Engineer: The target is the cell division control protein 45 homolog from Saccharolobus solfataricus.

Target sequence: MVKRNSKEIVMEVFLGEPNNQEIREVVRNVYSKDNLCLSAYYSIEPILFSFIISKNTKNSFTLSFIPEECETQIRLDANGKWIIDNKKKYFLGQNSFCSYLPITAEDVLPIVSCIITSTILDRRSLSEWELETIREMEKFDMTIEKNLKIPAYKTLPAFLSLMFSLDPYIPGISGNRENAISLIREVNASEISKLEDLNESQLNTLLFRIISTIVKENPKFTRDDIITDRFFYLDYDILELAFSLIYSFDTIGSNEILQFVLSSSYAEALISRFRQTLSKGFSINSIENKQSYYIVETSNLTSPLLAQIILLQLQKIRRDKMIVIRDNDRLFTSRFFIPSVKKEGLIKIDDRVKNLIGI

Starting nanobody, numbered sequentially: EVQLVESGGGLVKPGGSLRLSCAASGFTFSSYAMYWFRQAPGKEREFVSAIYSGGSTTYADSVKGRFTISRDNAKNSLYLQMNSLRAEDTAVYYCVTSTREGDKSTSYWGQGTLVTVSS

In silico complex, binder last:
């Protein structure tokens, strides 16, 4: 998000550019510590970063979500991301913490997944440093190409790829099987055609329709938002995997992230669960703007964090209040939005929780 | 205090079998996933196998079909049955868990037990 007032711009310039080599050295030192204690905020990126480090820490490793409990800390503030170690602060700008990890064959998939989830949650493009980091993974057979920002465009029928697209969210198409099929028929393609099988005329017609639809809700949307760098590793589409991680993290909890970091083949379970959920269809039906939270009425979209990602794109909310999902007569959010509740995954909004968070 | 103590390592010929054990204490064993990792000389620690609190298991591709992880919650013990051993399986094997209390998740590693596969 581009900052709009001169005070915010001045603060960013005052902090300067990240010293990427110094930060890499700090991370290597943290990586080799004996009995490491790490304080982090409750989000996918710091959790992935922490769990990847834990595989190399001697003796024991503690991850704490209590601020400042440990001498090694990873933090986020209005200016960006920070590592604090032995009372010295290191500014990362907007770069993912994971872009500074040592790259080994065992960790390629968790690291690239961490970087891509960071860009999704932060609503930003990759930095040059992050892209250079991912390019180092080409020696481990990472594939990088410029193409459609649509999940699984090489492997799924096109209507499923469109139906499963959450970033970009395509109004009337995302989560809507019948409308996704109708769009593919409109461009004179078979229902079983893959997006990569479309000829130039079919693709241009499809892109025009998608962009025209999105621009009605987000006038700033351009071709550059749907033609981006795409990353593939061990036949995984990293964009699809990143959303699968976000879904399972938000709805189930951080143990899903730990399982993925410790065994990269767990990616198959994450992707399968995500596809099964999305294949049922979903919709966002209404939004109520309350003083301290948004109530979002949905059908089959249970992740408050995914709802936030969608609604920010549509400019229907700001990143200033938590998301509460209404599903029939049940109200719930997730630990991402109320980390003080200390329960993983989805959290029902009952009288006890209302009192704890002041609503 | 969490303690993990591995045993059962030793010298074995290629094609042979070995059973590793891990005695656990200091936490509610049945509530947490348990892991085997290994580290060969000069190499990074690598995942071998996991068994989750519900009993489901996962394996590294390099050991699938040859290694079997199991647990005995009554004895607070984790096991790794290693069959059809290869020279590439030579490593220090570690028992690992990650426990959680409120806002803290702590990973614990045992001291390790050496497995040598050599003719």
């Amino acid at each position: 998000m581009v900052k709009r007032n001169s005070k915010e711009i001045v603060m960013e310039v005052f902090l300067g550019e990240p010293n990427n080599q110094e930060i890499r050295e700090v991370v290597r030192n943290v990586y080799s510590k004996d009995n490491l204690c790490l304080s982090a905020y409750y989000s996918i990126e710091p959790i992935l970063f922490s769990f990847i480090i834990s595989k190399n820490t001697k003796n024991s490793f503690t991850l704490s979500f209590i601020p400042e409990e440990c001498e090694t800390q990873i933090r986020l503030d209005a200016n960006g991301k920070w590592i604090i170690d032995n009372k010295k602060k290191y500014f990362l700008g907007q770069n993912s913490f994971c872009s500074y990890l040592p790259i080994t064959a065992e960790d390629v998939l968790p690291i690239v997944s961490c970087i891509i989830t960071s860009t999704i949650l932060d609503r930003r493009s990759l930095s040059e440093w992050e892209l250079e980091t991912i390019r180092e993974m080409e020696k481990f057979d990472m594939t990088i190409e410029k193409n459609l920002k649509i999940p699984a465009y090489k492997t799924l029928p096109a209507f499923l790829s469109l139906m499963f697209s959450l970033d970009p969210y395509i109004p009337g198409i995302s989560g809507n099987r019948e409308n996704a099929i109708s769009l593919i028929r409109e461009v004179n393609a078979s229902e079983i055609s893959k997006l990569e099988d479309l000829n130039e005329s079919q693709l241009n017609t499809l892109l025009f329709r998608i962009i025209s639809t999105i621009v009605k809700e987000n006038p700033k949307f351009t071709r550059d938002d749907i033609i981006t760098d795409r990353f593939f590793y061990l036949d995984y589409d990293i964009l699809e995997l990143a959303f699968s991680l976000i879904y399972s993290f938000d709805t189930i909890g951080s143990n899903e992230i730990l399982q993925f970091v410790l065994s990269s083949s767990y990616a198959e379970a994450l992707i399968s669960r995500f596809r099964q959920t999305l294949s049922k269809g979903f919709s966002i039906n209404s939004i109520e703007n309350k003083q301290s939270y948004y109530i979002v009425e949905t059908s089959n979209l249970t992740s408050p964090l995914l709802a936030q990602i969608i609604l920010l794109q549509l400019q229907k909310i700001r990143r200033d209040k938590m998301i509460v999902i209404r599903d029939n007569d049940r109200l719930f959010t997730s630990r991402f939005f109320i980390p003080s509740v200390k329960k993983e995954g989805l959290i029902k909004i009952d009288d006890r929780v209302k009192n704890l968070i002041g609503i | 205090e969490v303690q993990l103590v591995e045993s059962g390592g030793g010298l074995v010929k290629p094609g042979g079998s070995l059973r590793l054990s891990c005695a656990a204490s200091g936490f509610t064993f049945s509530s947490y996933a348990m892991y085997w990792f290994r580290q060969a000389p000069g190499k990074e620690r690598e995942f071998v196998s996991a068994i989750y609190s519900g009993g489901s298991t996962t394996y590294a591709d390099s050991v699938k079909g040859r290694f079997t992880i199991s647990r005995d919650n009554a004895k607070n013990s984790l096991y790794l049955q290693m069959n059809s051993l290869r020279a590439e399986d030579t490593a220090v094997y570690y028992c690992v868990t990650s426990t959680r209390e409120g806002d803290k998740s702590t990973s614990y590693w045992g001291q390790g037990t050496l497995v040598t596969v050599s003719s």

Analyst: Every structure and binding effect here is a computer prediction, not a measurement.

Engineer: What does S56Y/S98Y/S105I/S107I do to the nanobody?

Analyst: The starting design has no reliable pose, so these serines, one in CDR2 and three in CDR3, have no assignable contacts. Predicted affinity is far higher, and the variant becomes the incumbent. I105 and I107 rest on target F51, I107 also reaches L258, and their backbones hydrogen-bond to those of target L63 and F61. Y98 lies against target N255 and L258, while Y56 finds no steady partner. Branched hydrophobic residues plausibly help CDR3 pair with the target strand, though no mutation is isolated.

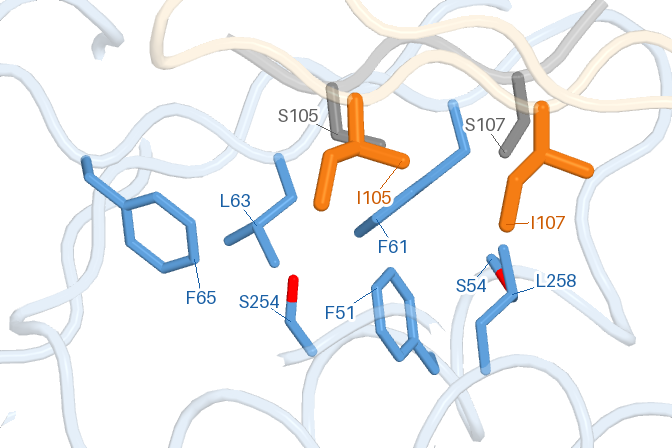
S105I and S107I near target F51, F61, L63 and L258, with old side chains gray, new ones orange and target residues blue. These views use one predicted model apiece and draw its polar contacts as dashes; a bond that most other predictions lack is treated as absent in the text.

Engineer: How about Y98N/R100Y/I105Q/Y108R in CDR3?

Analyst: Besides the contacts of Y98 and I105, R100 hydrogen-bonds to target S254 and forms a salt bridge with E344, and Y108 grazes target N59 and S60. The set is predicted to be strongly deleterious. N98, Y100 and Q105 all hydrogen-bond to target N255, but the salt bridge disappears. Polar side chains may cover target F51 and L258 poorly.

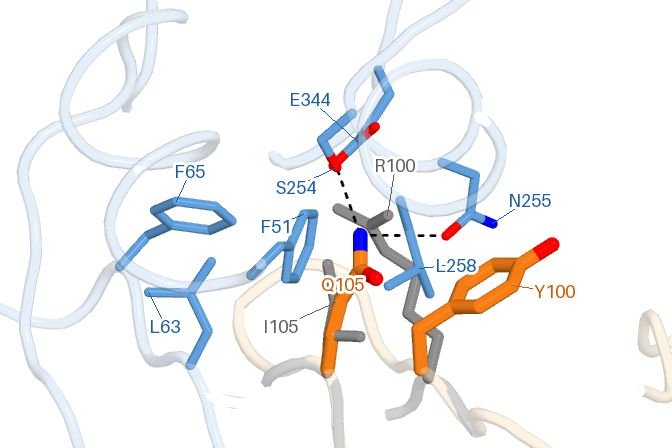
I105Q and R100Y with target F51, S254, N255 and E344.

Engineer: And D103E/K104L/T106W/Y108L, in the same loop?

Analyst: D103 and K104 form salt bridges with target R335 and E69, T106 hydrogen-bonds to target T62, and Y108 makes only glancing contact. Predicted affinity is much lower. E103 keeps its bridge and W106 still bonds to T62, but L104 loses the E69 pairing and L108 has no lasting contact. The lost charge or the bulk at 106 could be responsible.

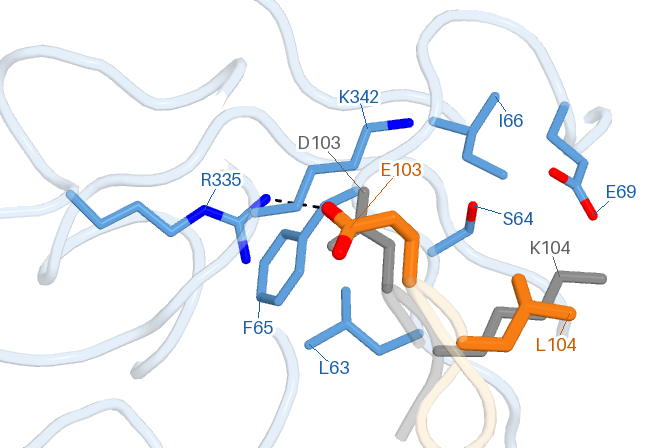
D103E and K104L with target S64, F65, E69 and R335.

Engineer: What happens with Y56S/E101Y?

Analyst: Neither Y56 in CDR2 nor E101 in CDR3 steadily touches the target. The pair is predicted to be neutral, so the incumbent stays. The replacements find no partners either, which probably explains the tolerance.

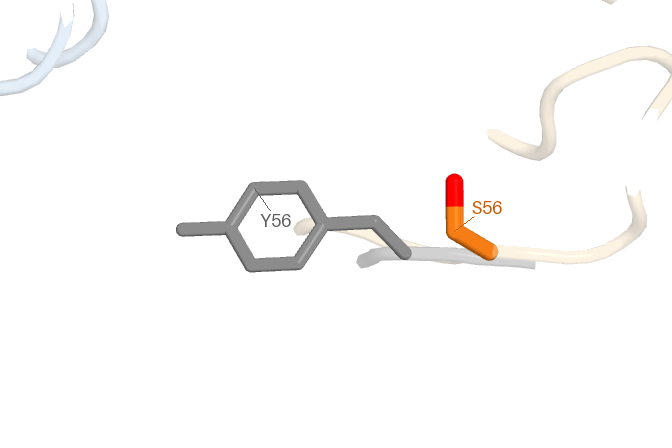
Y56S, with no target residue near enough to draw.

Engineer: And Y56S/I105F?

Analyst: Y56 is free, while I105 sits on target F51 and pairs with the L63 backbone. Predicted affinity is about the same. F105 keeps both contacts and adds target F65, S254, N255 and L258. A larger hydrophobic residue seems to fit here without adding benefit.

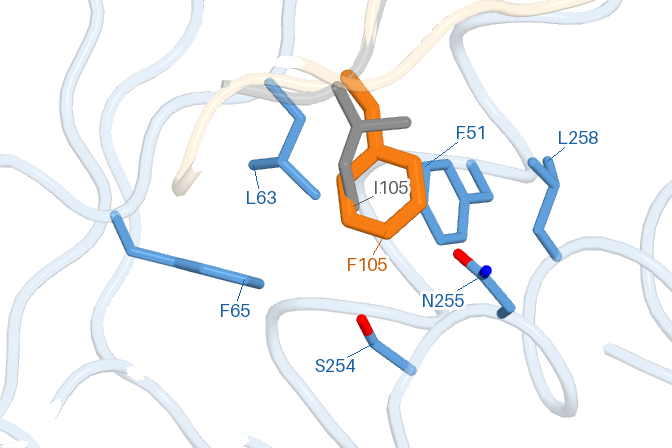
I105F among target F51, L63, F65 and L258.

Engineer: What about M34A/Y56S/T58Y/Y98W?

Analyst: M34 in CDR1 and Y56 lack steady contacts, T58 in CDR2 brushes target S263, and Y98 lies on target N255 and L258. This variant is predicted to be beneficial, and all four mutations carry forward. Y58 now leans on target Y266, and W98 keeps the tyrosine's partners. A34 and S56 remain out of contact. The added aromatic packing may help, but the credit cannot be divided.

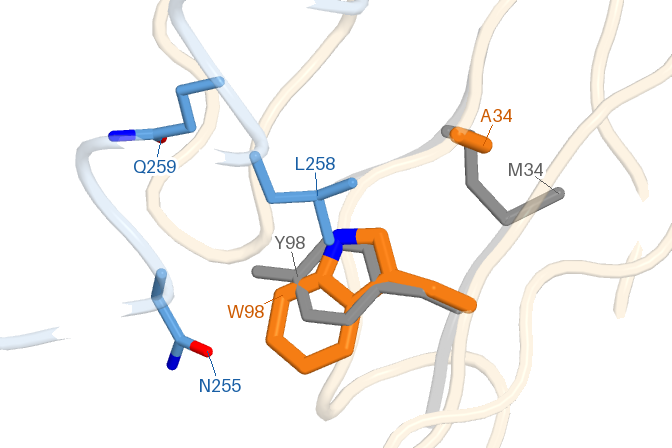
Y98W and M34A with target N255, L258 and Q259.

Engineer: What does K104R do alone?

Analyst: K104 touches target T62 and S64 and pairs with E69. Predicted affinity is essentially unchanged, so lysine stays. Arginine shifts toward target I66 and keeps the E69 salt bridge, suggesting that either positive residue serves.

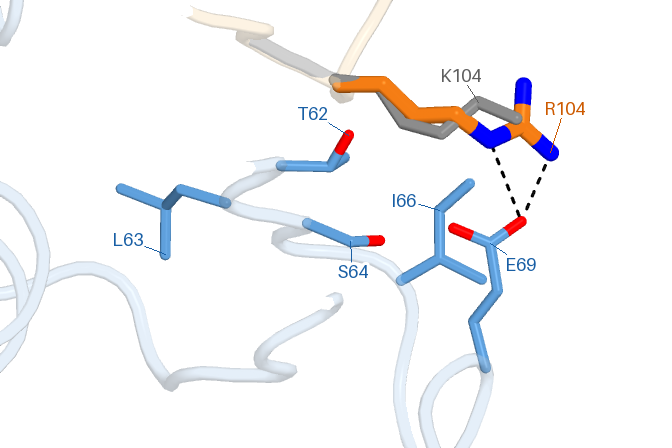
K104R beside target T62, S64, I66 and E69.

Engineer: How does Y52W/W98Y fare?

Analyst: Y52 in CDR2 rests on target Q259, and W98 on target N255 and L258. The prediction is neutral. W52 hydrogen-bonds to Q259 and spreads onto target S263 and Y266, while Y98 bonds to N255 and still covers L258. The extra contacts bring no evident net gain.

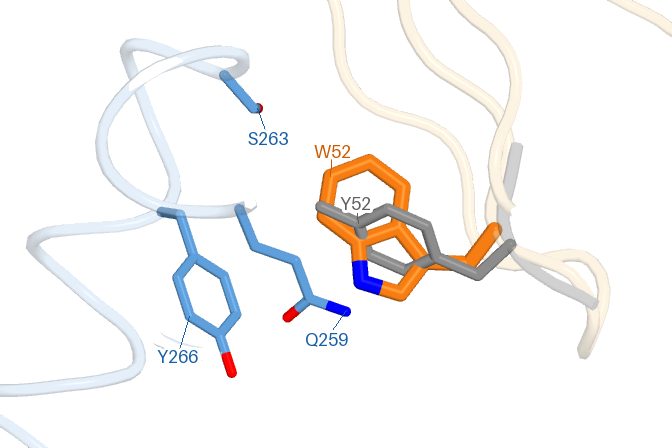
Y52W with target Q259, S263 and Y266.

Engineer: And W98Y/T106Y?

Analyst: W98 covers target N255 and L258, and T106 hydrogen-bonds to target T62. Here predicted affinity is far lower. Y98 keeps both partners, whereas Y106 touches T62 without the bond. Since W98Y was tolerated alongside Y52W, suspicion falls on T106Y.

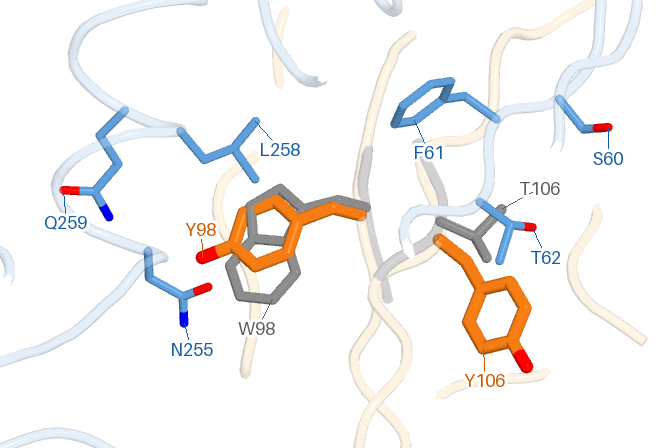
W98Y and T106Y with target T62, N255 and L258.

Engineer: What comes of I105L/T106F?

Analyst: I105 contacts target F51, next to the bond between T106 and target T62. The pair is predicted to be highly deleterious. L105 moves from F51 to target L63 and F65, and F106 meets T62 with no hydrogen bond. Every variant with an aromatic at 106 fares badly, even when tryptophan keeps the bond, so threonine's small, strand-favoring shape may matter. None changes that position alone, however.

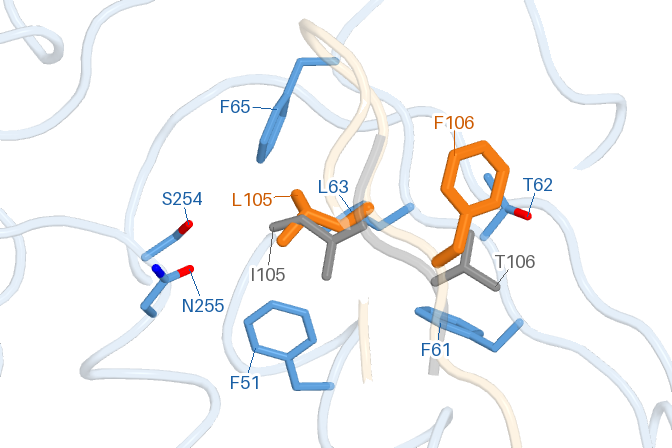
I105L and T106F with target F51, T62, L63 and F65.

Engineer: What about Y52F/K104R?

Analyst: Y52 touches target Q259, and K104 contacts target T62, S64 and E69. Predicted affinity is slightly higher, making this the incumbent. F52 keeps Q259 and adds target Y266, while R104 meets target I66 and retains the E69 bridge. K104R alone was neutral, so the small gain may come from F52 or from the combination.

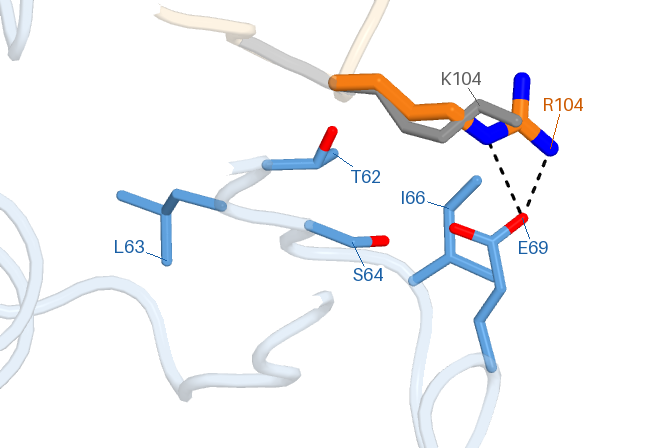
K104R with target S64, I66 and E69.

Engineer: And Y35F/W98Y/E101T?

Analyst: Y35 in CDR1 lies on target L262, W98 covers target N255 and L258, and E101 has no steady partner. Predicted affinity hardly moves. F35 adds L258, Y98 hydrogen-bonds to N255, and T101 stays free. Keeping rings at 35 and 98 probably preserves the packing.

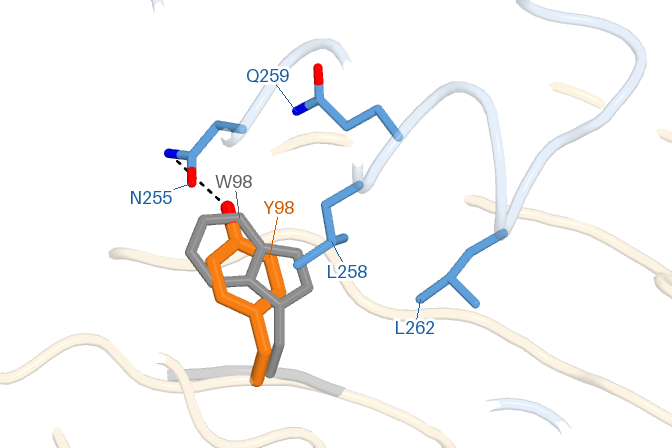
W98Y with target N255, L258, Q259 and L262.

Engineer: How does Y58R/W98Y compare?

Analyst: Y58 leans on target Y266, with W98 placed as before. These mutations are predicted to be neutral together. R58 also lies against Y266, although binder F52 loses that contact, and Y98 again bonds to target N255. Arginine's flat, charged end may substitute for a ring against tyrosine.

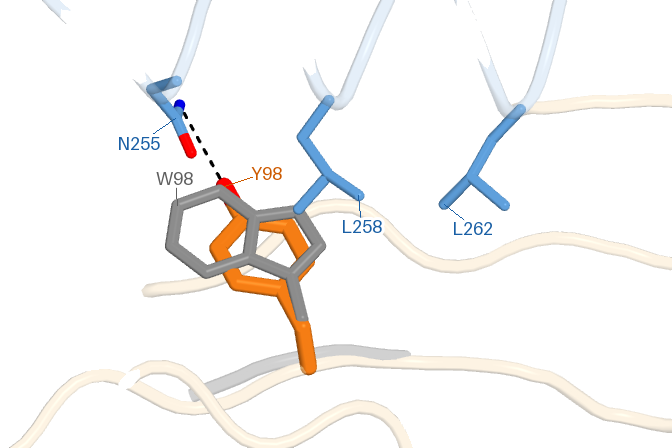
W98Y beside target N255, L258 and L262.

Engineer: What does R100E do?

Analyst: R100 hydrogen-bonds to target S254 and N255 and pairs with E344, but sits near the target's positive R335. The reversal is predicted to be neutral and is not kept. E100 loses those bonds and lies near the like charge of E344. The contacts do not readily explain this, though relief from R335 might offset the losses.

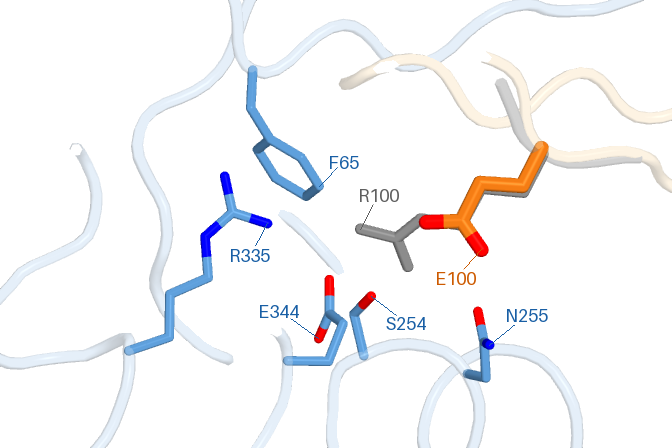
R100E with target S254, N255, R335 and E344.

Engineer: Which design is best overall?

Analyst: The incumbent carrying M34A/Y52F/T58Y/S98W/K104R/S105I/S107I, which has a confidently modelled interface and far higher predicted affinity than the start.

Final sequence: EVQLVESGGGLVKPGGSLRLSCAASGFTFSSYAAYWFRQAPGKEREFVSAIFSGGSTYYADSVKGRFTISRDNAKNSLYLQMNSLRAEDTAVYYCVTWTREGDRITIYWGQGTLVTVSS

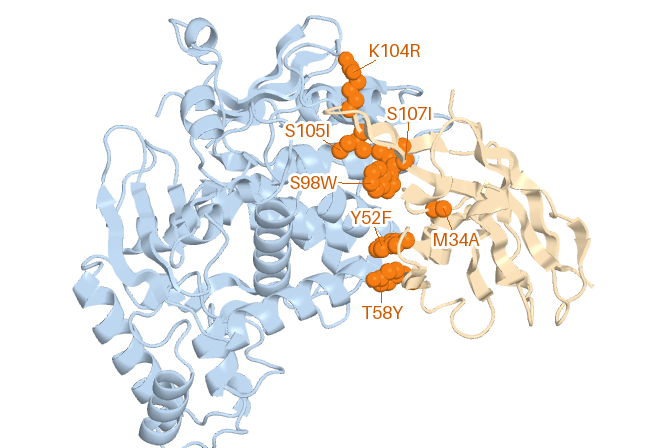
The final complex, with the target pale blue, the binder pale orange and side chains that differ from the start as orange spheres.

Engineer: What does this target want from a binder?

Analyst: The predictions favor a CDR3 that pairs its backbone with target F61, L63 and F65. Hydrophobic side chains at binder 105 and 107 cover target F51 and L258, joined by tryptophan or tyrosine at 98. The favored designs keep threonine at 106, an acid at 103 facing target R335, and lysine or arginine at 104 facing target E69.

Around that loop, binder aromatics at 35 and 52 meet target L262 and Q259, and tyrosine or arginine at 58 meets target Y266. Framework residues F37, R45 and W109 gather around target K55, though their importance is untested. Binder positions 56 and 101 look permissive, and 100 tolerates charge reversal.

The predictions disfavor variants with aromatics at 106, polar amides at 98 and 105, or no positive charge at 104, though each of those warnings rests on combined mutations.